Designing a nanobody against a SpoVT-AbrB domain protein

The site on this SpoVT-AbrB domain-containing protein from Thermoprotei poses a mixed chemical problem. A helix exposes hydrophobic side chains beside polar ones, while the neighbouring strands present acids and backbone groups. A binder has to cover the greasy patches without stranding polar atoms away from water.

Target sequence: MMKELRLKVKVDSKGRVTIPQHIRESLSIGTGTYFEMMVDFENKQIVLKPLIKGRSEGIVLDVVVKANTAKDLYEIMNTCIEGGYDIISFNCIHGEAYECTLSVYAIDEEQASKLRRLLHNYLRI

Starting nanobody: QVQLVESGGGSVQAGGSLRLSCAASGVLSRAVFTGWFRQAPGKQREFVAAIIGSDGSTYYADSVKGRFTITRDNAKNTMYLQMDSLKPEDTAVYYCNALTSNPSDGYGNYWGQGTQVTVSS

Modelled complex:
């Protein structure tokens, strides 16, 4: 950004603030986006960082994986962490095996393709 | 960076109970995996229990299901392993582990130093 944009926003009676629509569009922030809230009590600041980069800079991958053991779940997640992937969600249903939906953020298409290769032993359909 | 410190290990008779604690210097509630592993002498490190995902679901090795309970106190930034009905085969060094993908803390795989649990027959 060449310039800092300064806006006034107001906290309502429920403690909410609105991120204006044109800012959400410019930053590719959609409905359902999670933020990390960082609070600096000394300087009385709140910084919100989206957990997902904007669409123009990164890719959200949803994959279904199958794991036989809870150790396999650890290995899947550690593979993502070691590869530099930001894990957005990981939810499992346990039947005969663990069937899990894994959502991750990849910085580009190359990283996205690499993840599928790294997880090939666990991928489902 | 996250630092993990285990405590609560010791010696106990079979059938007894122990509660392990894992205190963290980082925000444990944002870890994507937090759990316990154990290693007996001459054996490979094995998974024991974990809290996985944002919904806080718990997972257990078959050998400890029904006897061990993992919990996390986010206010104290501490994870616990309650071990009941202990058996001699539970004797091991127990390690806590956390996997983070928090952008503020970076990406990491963190281990504690281990705490000894000894179960006598």
């Amino acid at each position: 950004m060449m310039k800092e944009l300064r806006l006034k926003v107001k906290v309502d009676s429920k403690g909410r603030v609105t991120i204006p629509q044109h800012i959400r569009e410019s930053l590719s922030i959609g409905t359902g986006t999670y933020f990390e809230m960082m609070v600096d009590f000394e300087n009385k600041q709140i910084v919100l960082k989206p957990l997902i980069k904007g669409r123009s800079e990164g890719i959200v991958l949803d994959v279904v994986v199958k794991a036989n053991t809870a150790k396999d779940l650890y290995e899947i997640m550690n593979t993502c962490i070691e590869g530099g992937y930001d894990i957005i969600s990981f939810n499992c249903i346990h039947g005969e095996a663990y069937e899990c939906t894994l959502s991750v953020y990849a910085i580009d298409e190359e990283q996205a393709s690499k993840l599928r290769r790294l997880l090939h032993n666990y991928l489902r359909i | 960076q996250v630092q993990l410190v285990e405590s609560g290990g010791g010696s106990v008779q079979a059938g007894g109970s122990l509660r392990l604690s894992c205190a963290a210097s980082g925000v444990l509630s944002r870890a994507v995996f937090t759990g316990w592993f154990r290693q007996a002498p001459g054996k490979q490190r094995e998974f024991v229990a974990a809290i996985i995902g944002s919904d806080g679901s718990t997972y257990y090795a078959d050998s400890v299901k029904g006897r061990f309970t993992i919990t996390r106190d986010n206010a104290k930034n501490t994870m616990y392993l309650q071990m009941d009905s202990l058996k001699p085969e539970d004797t091991a060094v127990y390690y806590c582990n956390a996997l983070t993908s928090n952008p503020s803390d970076g990406y990491g795989n963190y281990w504690g130093q281990g705490t000894q649990v000894t179960v006598s027959s």

All structures and binding outcomes here come from computation, not measurement. Numbering runs sequentially along each chain, without an antibody numbering scheme. Each candidate makes one substitution in the nanobody and is compared with the running best, initially the starting design.

1. What does N102->L do in CDR3? Result: Predicted binding is about the same, and the substitution is not kept. Asparagine hydrogen bonds to target E36, whereas leucine only packs against it. That hydrogen bond appears dispensable, perhaps because water can satisfy the acid equally well.

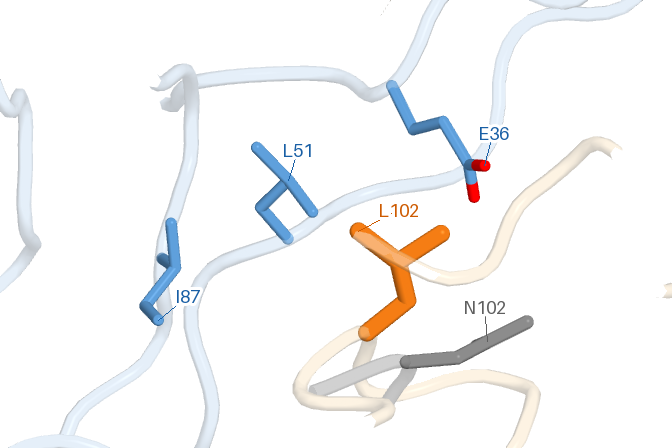
N102->L near target E36, L51 and I87, with the old side chain gray, the new one orange and target residues blue. Only one of the repeated predictions is pictured each time, with dashes for its possible hydrogen bonds; only those that persist from model to model count as bonds in the text.

2. How does L99->W, also in CDR3, fare? Result: The candidate is predicted to bind more weakly, so leucine stays. L99 rests against Y74, M77 and N78 on the target helix. With tryptophan, no reliable pose emerges, so its contacts are unknown; the large rings may simply not fit.

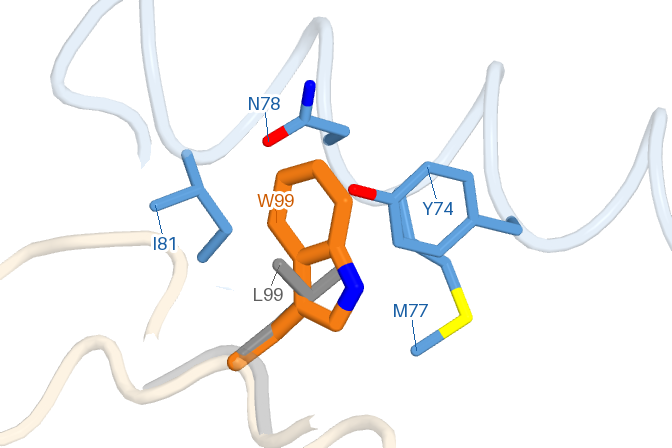
L99->W laid onto the earlier design's pose, with target Y74, M77, N78 and I81.

3. What follows from Y107->N in CDR3? Result: Predicted binding is stronger, and this becomes the running best. Tyrosine lies against target G84 and D86. Asparagine instead packs on target I81 and hydrogen bonds to the backbone of I81 and Y85. A short amide plausibly suits the exposed backbone where the helix ends.

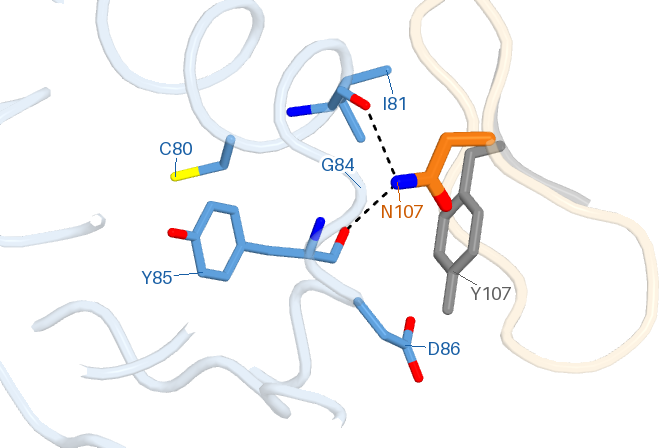
Y107->N beside target C80, I81, G84, Y85 and D86.

4. What happens with V32->F in CDR1? Result: It scores below the running best and is dropped. Valine touches target M77 and I87, bridging helix and strand. Phenylalanine leaves M77 and lies along target I87, I88 and S89, while nanobody F47 loses contact with target K71. The bulkier ring may shift how the nanobody sits.

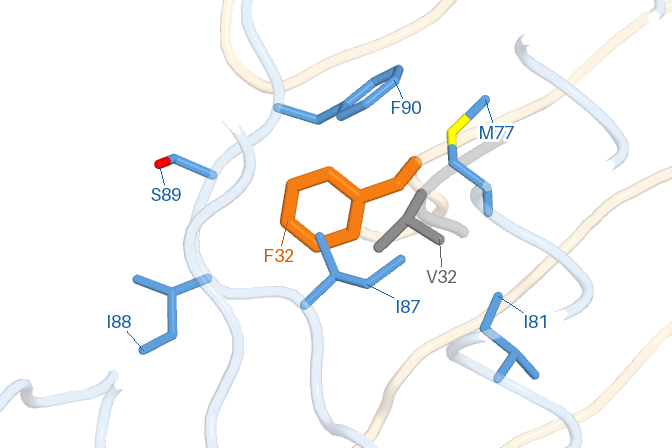
V32->F among target M77, I81, I87, I88, S89 and F90.

5. Returning to position 107, what does N107->V do? Result: The predicted effect is negative, and asparagine remains. Valine gives up the backbone hydrogen bonds and the packing on target I81, and only grazes target D86. Nanobody S101 gains packing on D86, apparently too little to compensate. Asparagine now outperforms two side chains that lack its amide.

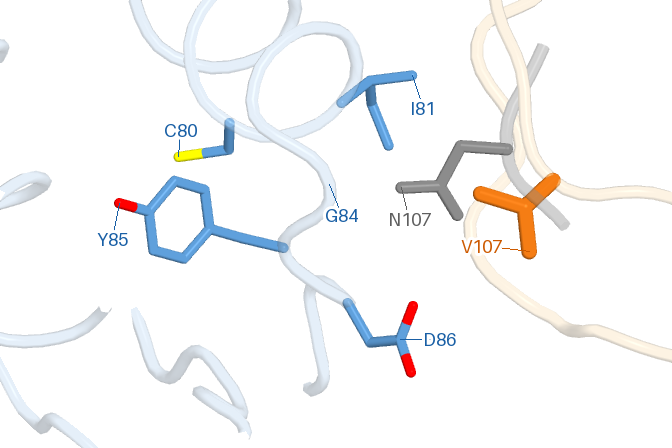
N107->V beside target C80, I81, G84, Y85 and D86.

6. How does L99->E compare? Result: Predicted binding is far weaker, and the candidate is discarded. Leucine in the running best covers target Y74, M77, N78 and I81; the glutamate variant has no dependable pose. Burying a charge on this largely hydrophobic face is probably costly. Together with tryptophan, this suggests that both size and polarity matter here.

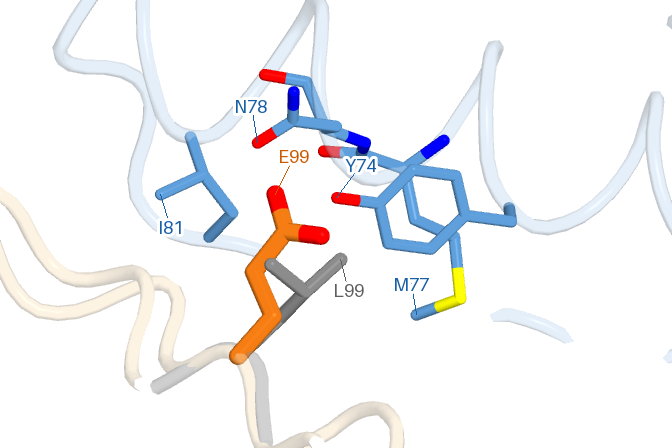
L99->E laid onto the earlier design's pose, with target Y74, M77, N78 and I81.

7. What is the effect of S101->N in CDR3? Result: This candidate is predicted to bind more tightly and becomes the running best, carrying N107 with it. Like serine, asparagine packs on target I87 and hydrogen bonds to its backbone, but it trades a hydrogen bond to target D86 for packing. Meanwhile, nanobody N107 loses its contacts with target I81 and Y85. The longer side chain may fit the strand better, though the contacts alone do not explain the gain.

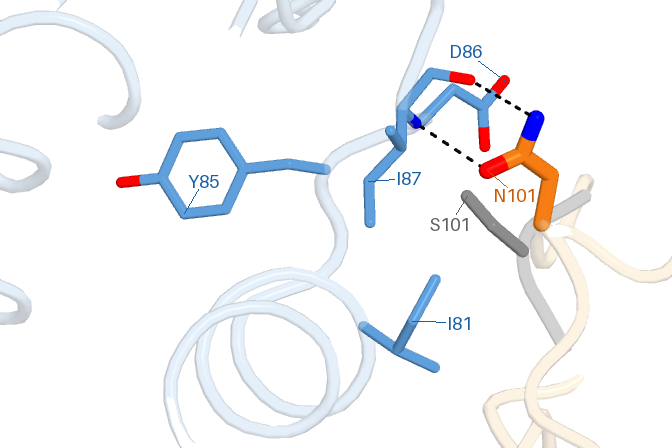
S101->N near target I81, Y85, D86 and I87.

8. In CDR2, what does Y59->V change? Result: The candidate scores level with the running best and is not adopted. Valine retains tyrosine's packing on target L73 and Y98 and adds A70, while nanobody I52 loses L73. This hydrophobic patch does not seem to require an aromatic partner.

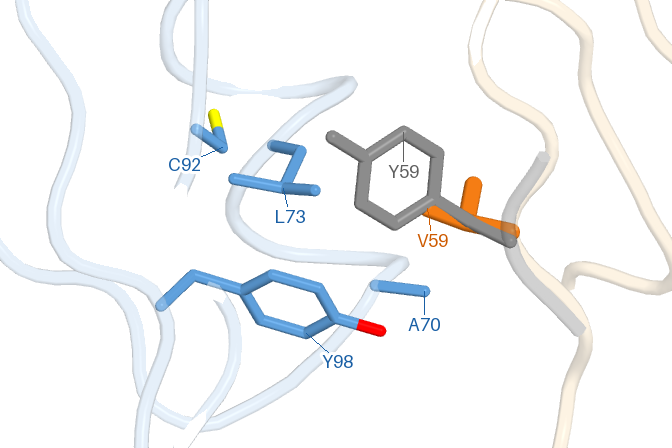
Y59->V facing target A70, L73, C92 and Y98.

9. What comes of S104->G in CDR3? Result: The predicted effect is neutral, and serine stays. Neither residue makes lasting contact with the target, so losing the hydroxyl probably takes nothing from the interface.

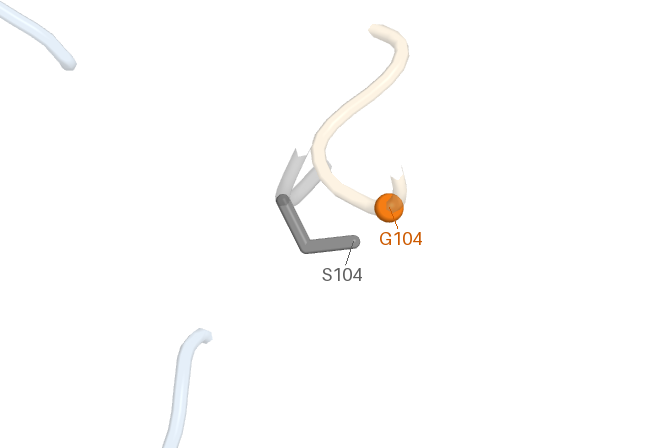
S104->G, with no target residue close enough to draw.

10. How does Y59->P perform? Result: Predicted binding is essentially unchanged, so tyrosine is retained. Proline also packs on target L73 and Y98. Nanobody S54 gains packing on target S89 and hydrogen bonds to N91 and the F90 backbone, while nanobody I52 loses target L73. These changes may offset one another.

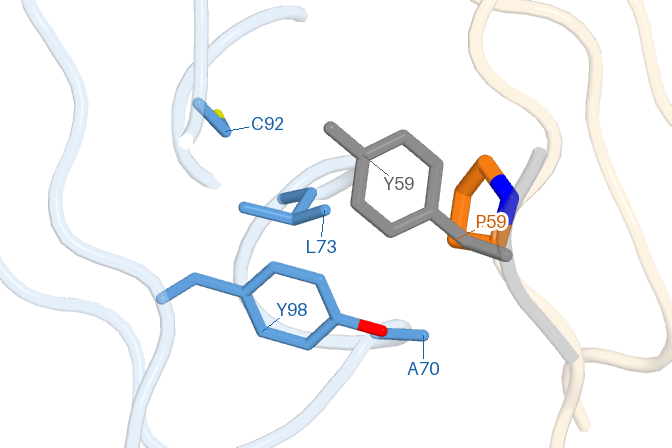
Y59->P facing target A70, L73, C92 and Y98.

11. What does G108->D do in CDR3? Result: The candidate is predicted to bind more weakly and is set aside. Glycine hardly reaches target I81, whereas aspartate packs on it, and nanobody Y59 picks up target C92. The added contacts do not explain the decline; the loop may depend on glycine's small size or backbone freedom.

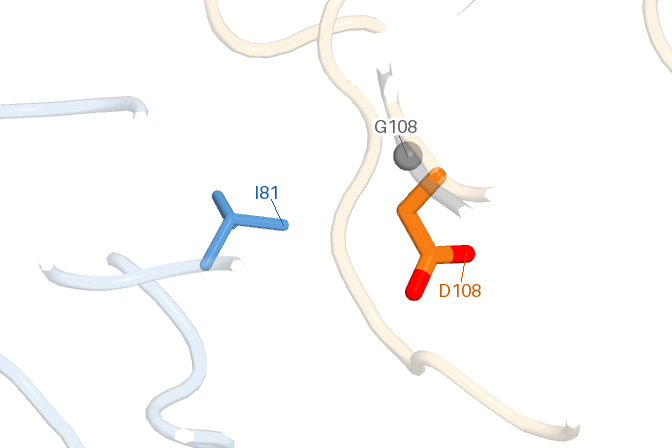
G108->D next to target I81.

12. What happens with R30->N in CDR1? Result: It scores about the same as the running best and is not carried forward. Arginine forms a salt bridge with target E36 in the starting design, but by now only brushes E36 and M38. Asparagine packs on target M38 and hydrogen bonds to the V39 backbone, and nanobody S29 gains target F41. Contacts on this flank appear to count for little.

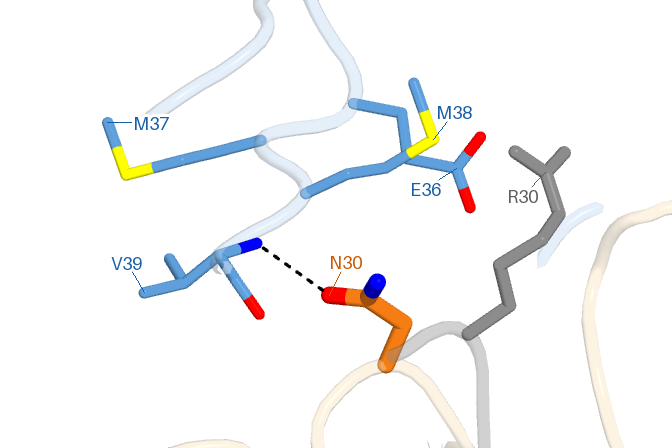
R30->N near target E36, M37, M38 and V39.

13. How does T100->P in CDR3 turn out? Result: The predicted effect is strongly negative, and threonine stays. Both residues make only glancing contact with target I81. Nanobody N107 gains a hydrogen bond to target D86, and nanobody framework residue N74 loses target F41, hardly enough to explain so large a drop. Proline restricts the backbone and removes its NH, which may distort the stretch carrying nanobody L99 and N101.

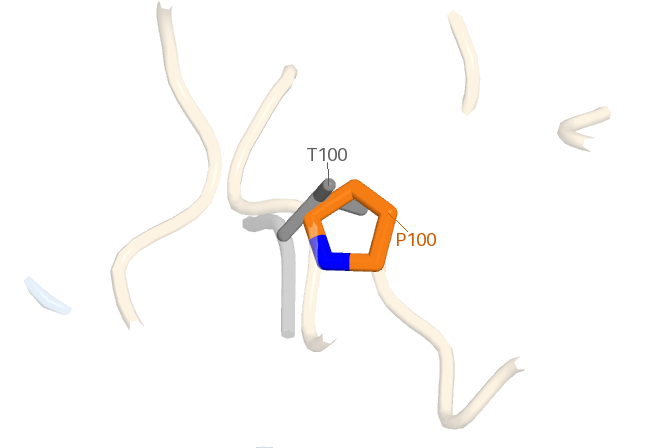
T100->P, with no target residue near enough to show.

14. What does D55->Y bring to CDR2? Result: Predicted binding holds steady, and the running best stands. Aspartate and tyrosine both merely skim target N91, suggesting a peripheral position. Nanobody N74 again loses target F41, this time without an evident penalty.

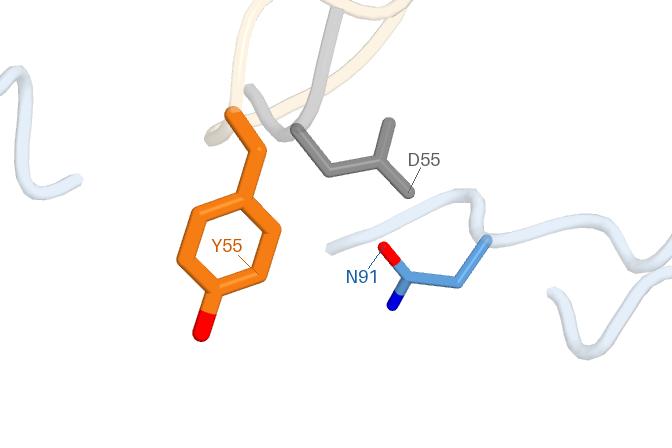
D55->Y near target N91.

15. What is the outcome of G108->E? Result: The candidate scores below the running best and is not kept. Like aspartate, glutamate turns glycine's faint touch on target I81 into packing, and nanobody Y59 gains target C92. Lengthening the acid does not remove the penalty.

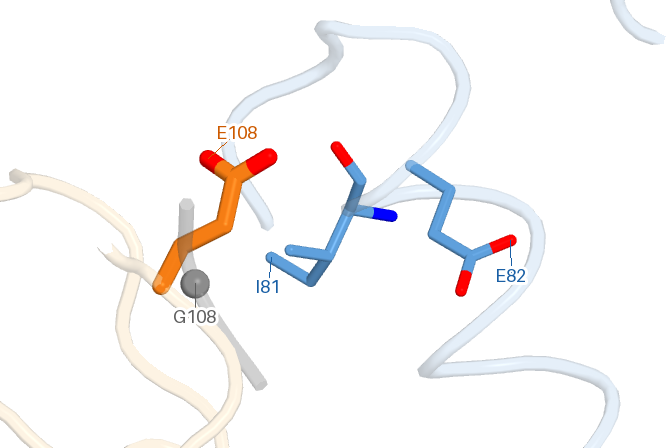
G108->E beside target I81 and E82.

16. And what of G108->L? Result: Predicted binding is weaker, so glycine remains. Leucine packs on target I81, which glycine scarcely touches, and is chemically a natural partner for it. Since acidic and hydrophobic replacements all fall short, the loss of glycine itself is a likelier cause than charge.

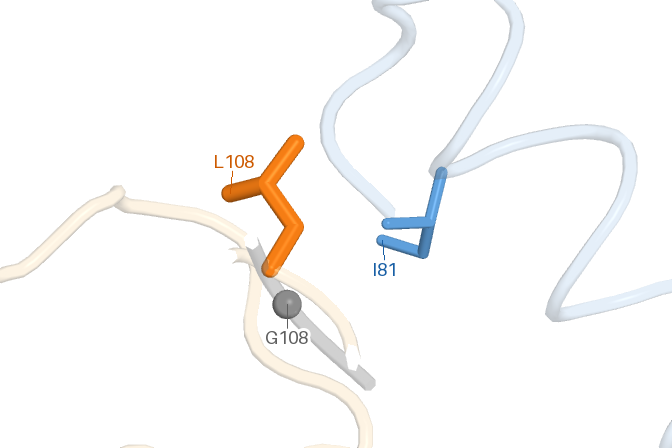
G108->L next to target I81.

17. What does Y59->R do? Result: This variant is predicted to bind more weakly and is dropped. Arginine keeps tyrosine's contacts with target L73 and Y98 and adds A70, just as valine does. With the same partners but a different outcome, the likely cause is positive charge on a hydrophobic patch, near target K71.

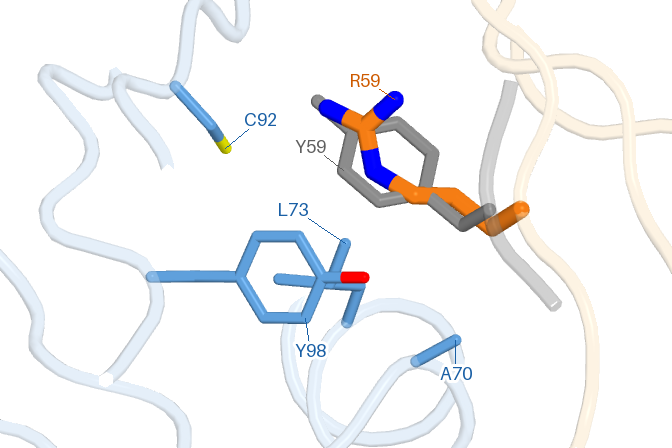
Y59->R facing target A70, L73, C92 and Y98.

18. How does N102->R fare? Result: The predicted effect is negligible, and asparagine stays. N102 now only grazes target D86. Arginine packs on target I81 and hydrogen bonds to the E82 backbone, and nanobody Y59 gains target C92. As with leucine here, changing the contacts brings no clear advantage.

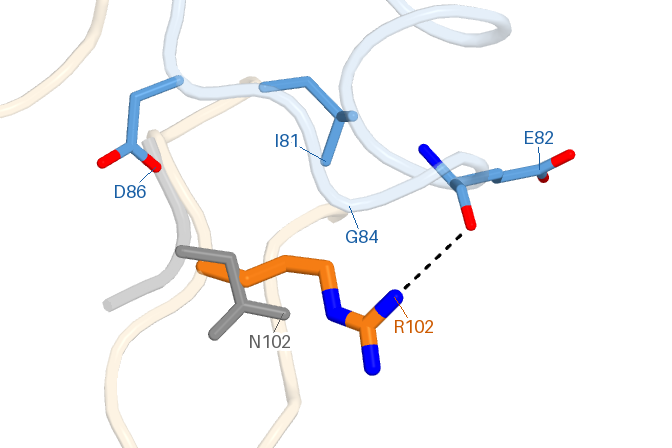
N102->R near target I81, E82, G84 and D86.

The best design overall is candidate 7, which carries Y107->N and S101->N. It scores far above the starting nanobody, and its predicted interface is moderately confident.

Final nanobody: QVQLVESGGGSVQAGGSLRLSCAASGVLSRAVFTGWFRQAPGKQREFVAAIIGSDGSTYYADSVKGRFTITRDNAKNTMYLQMDSLKPEDTAVYYCNALTNNPSDGNGNYWGQGTQVTVSS

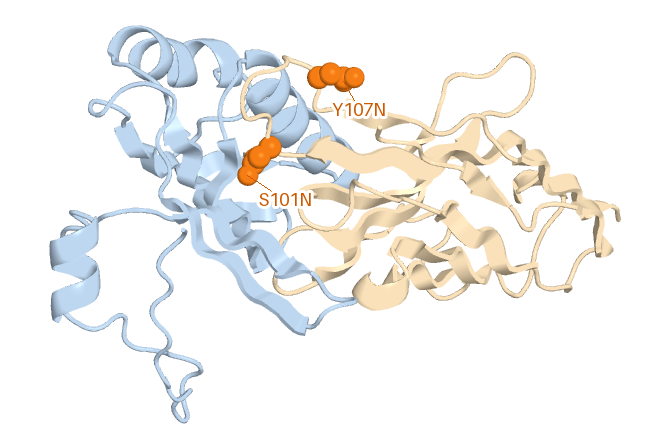
The final complex, with the target pale blue, the nanobody pale orange and the side chains that differ from the start as orange spheres.

The predictions favor a binder that covers the target helix with well-fitted hydrophobic side chains. Nanobody L99 sits on target Y74, M77 and N78, and V32 bridges target M77 and I87; both do best as medium or small aliphatic residues among those tried. Nanobody F33, F37, F47 and I52 extend this packing, and N109 hydrogen bonds to target Y74 and N78, though none of these is tested by substitution. Nanobody position 59, against target L73 and Y98, accepts tyrosine, valine or proline.

Around the end of the helix and the following strand, the predictions favor asparagine at nanobody position 101, which hydrogen bonds to the target I87 backbone, and at 107, although N107 has no steady contact in the final model. They disfavor extra bulk at nanobody positions 32 and 99, an acid at 99, arginine at 59, proline at 100 and replacing G108. Positions 30, 55, 102 and 104 tolerate the changes tried, and added contacts alone are a poor guide to stronger predicted binding.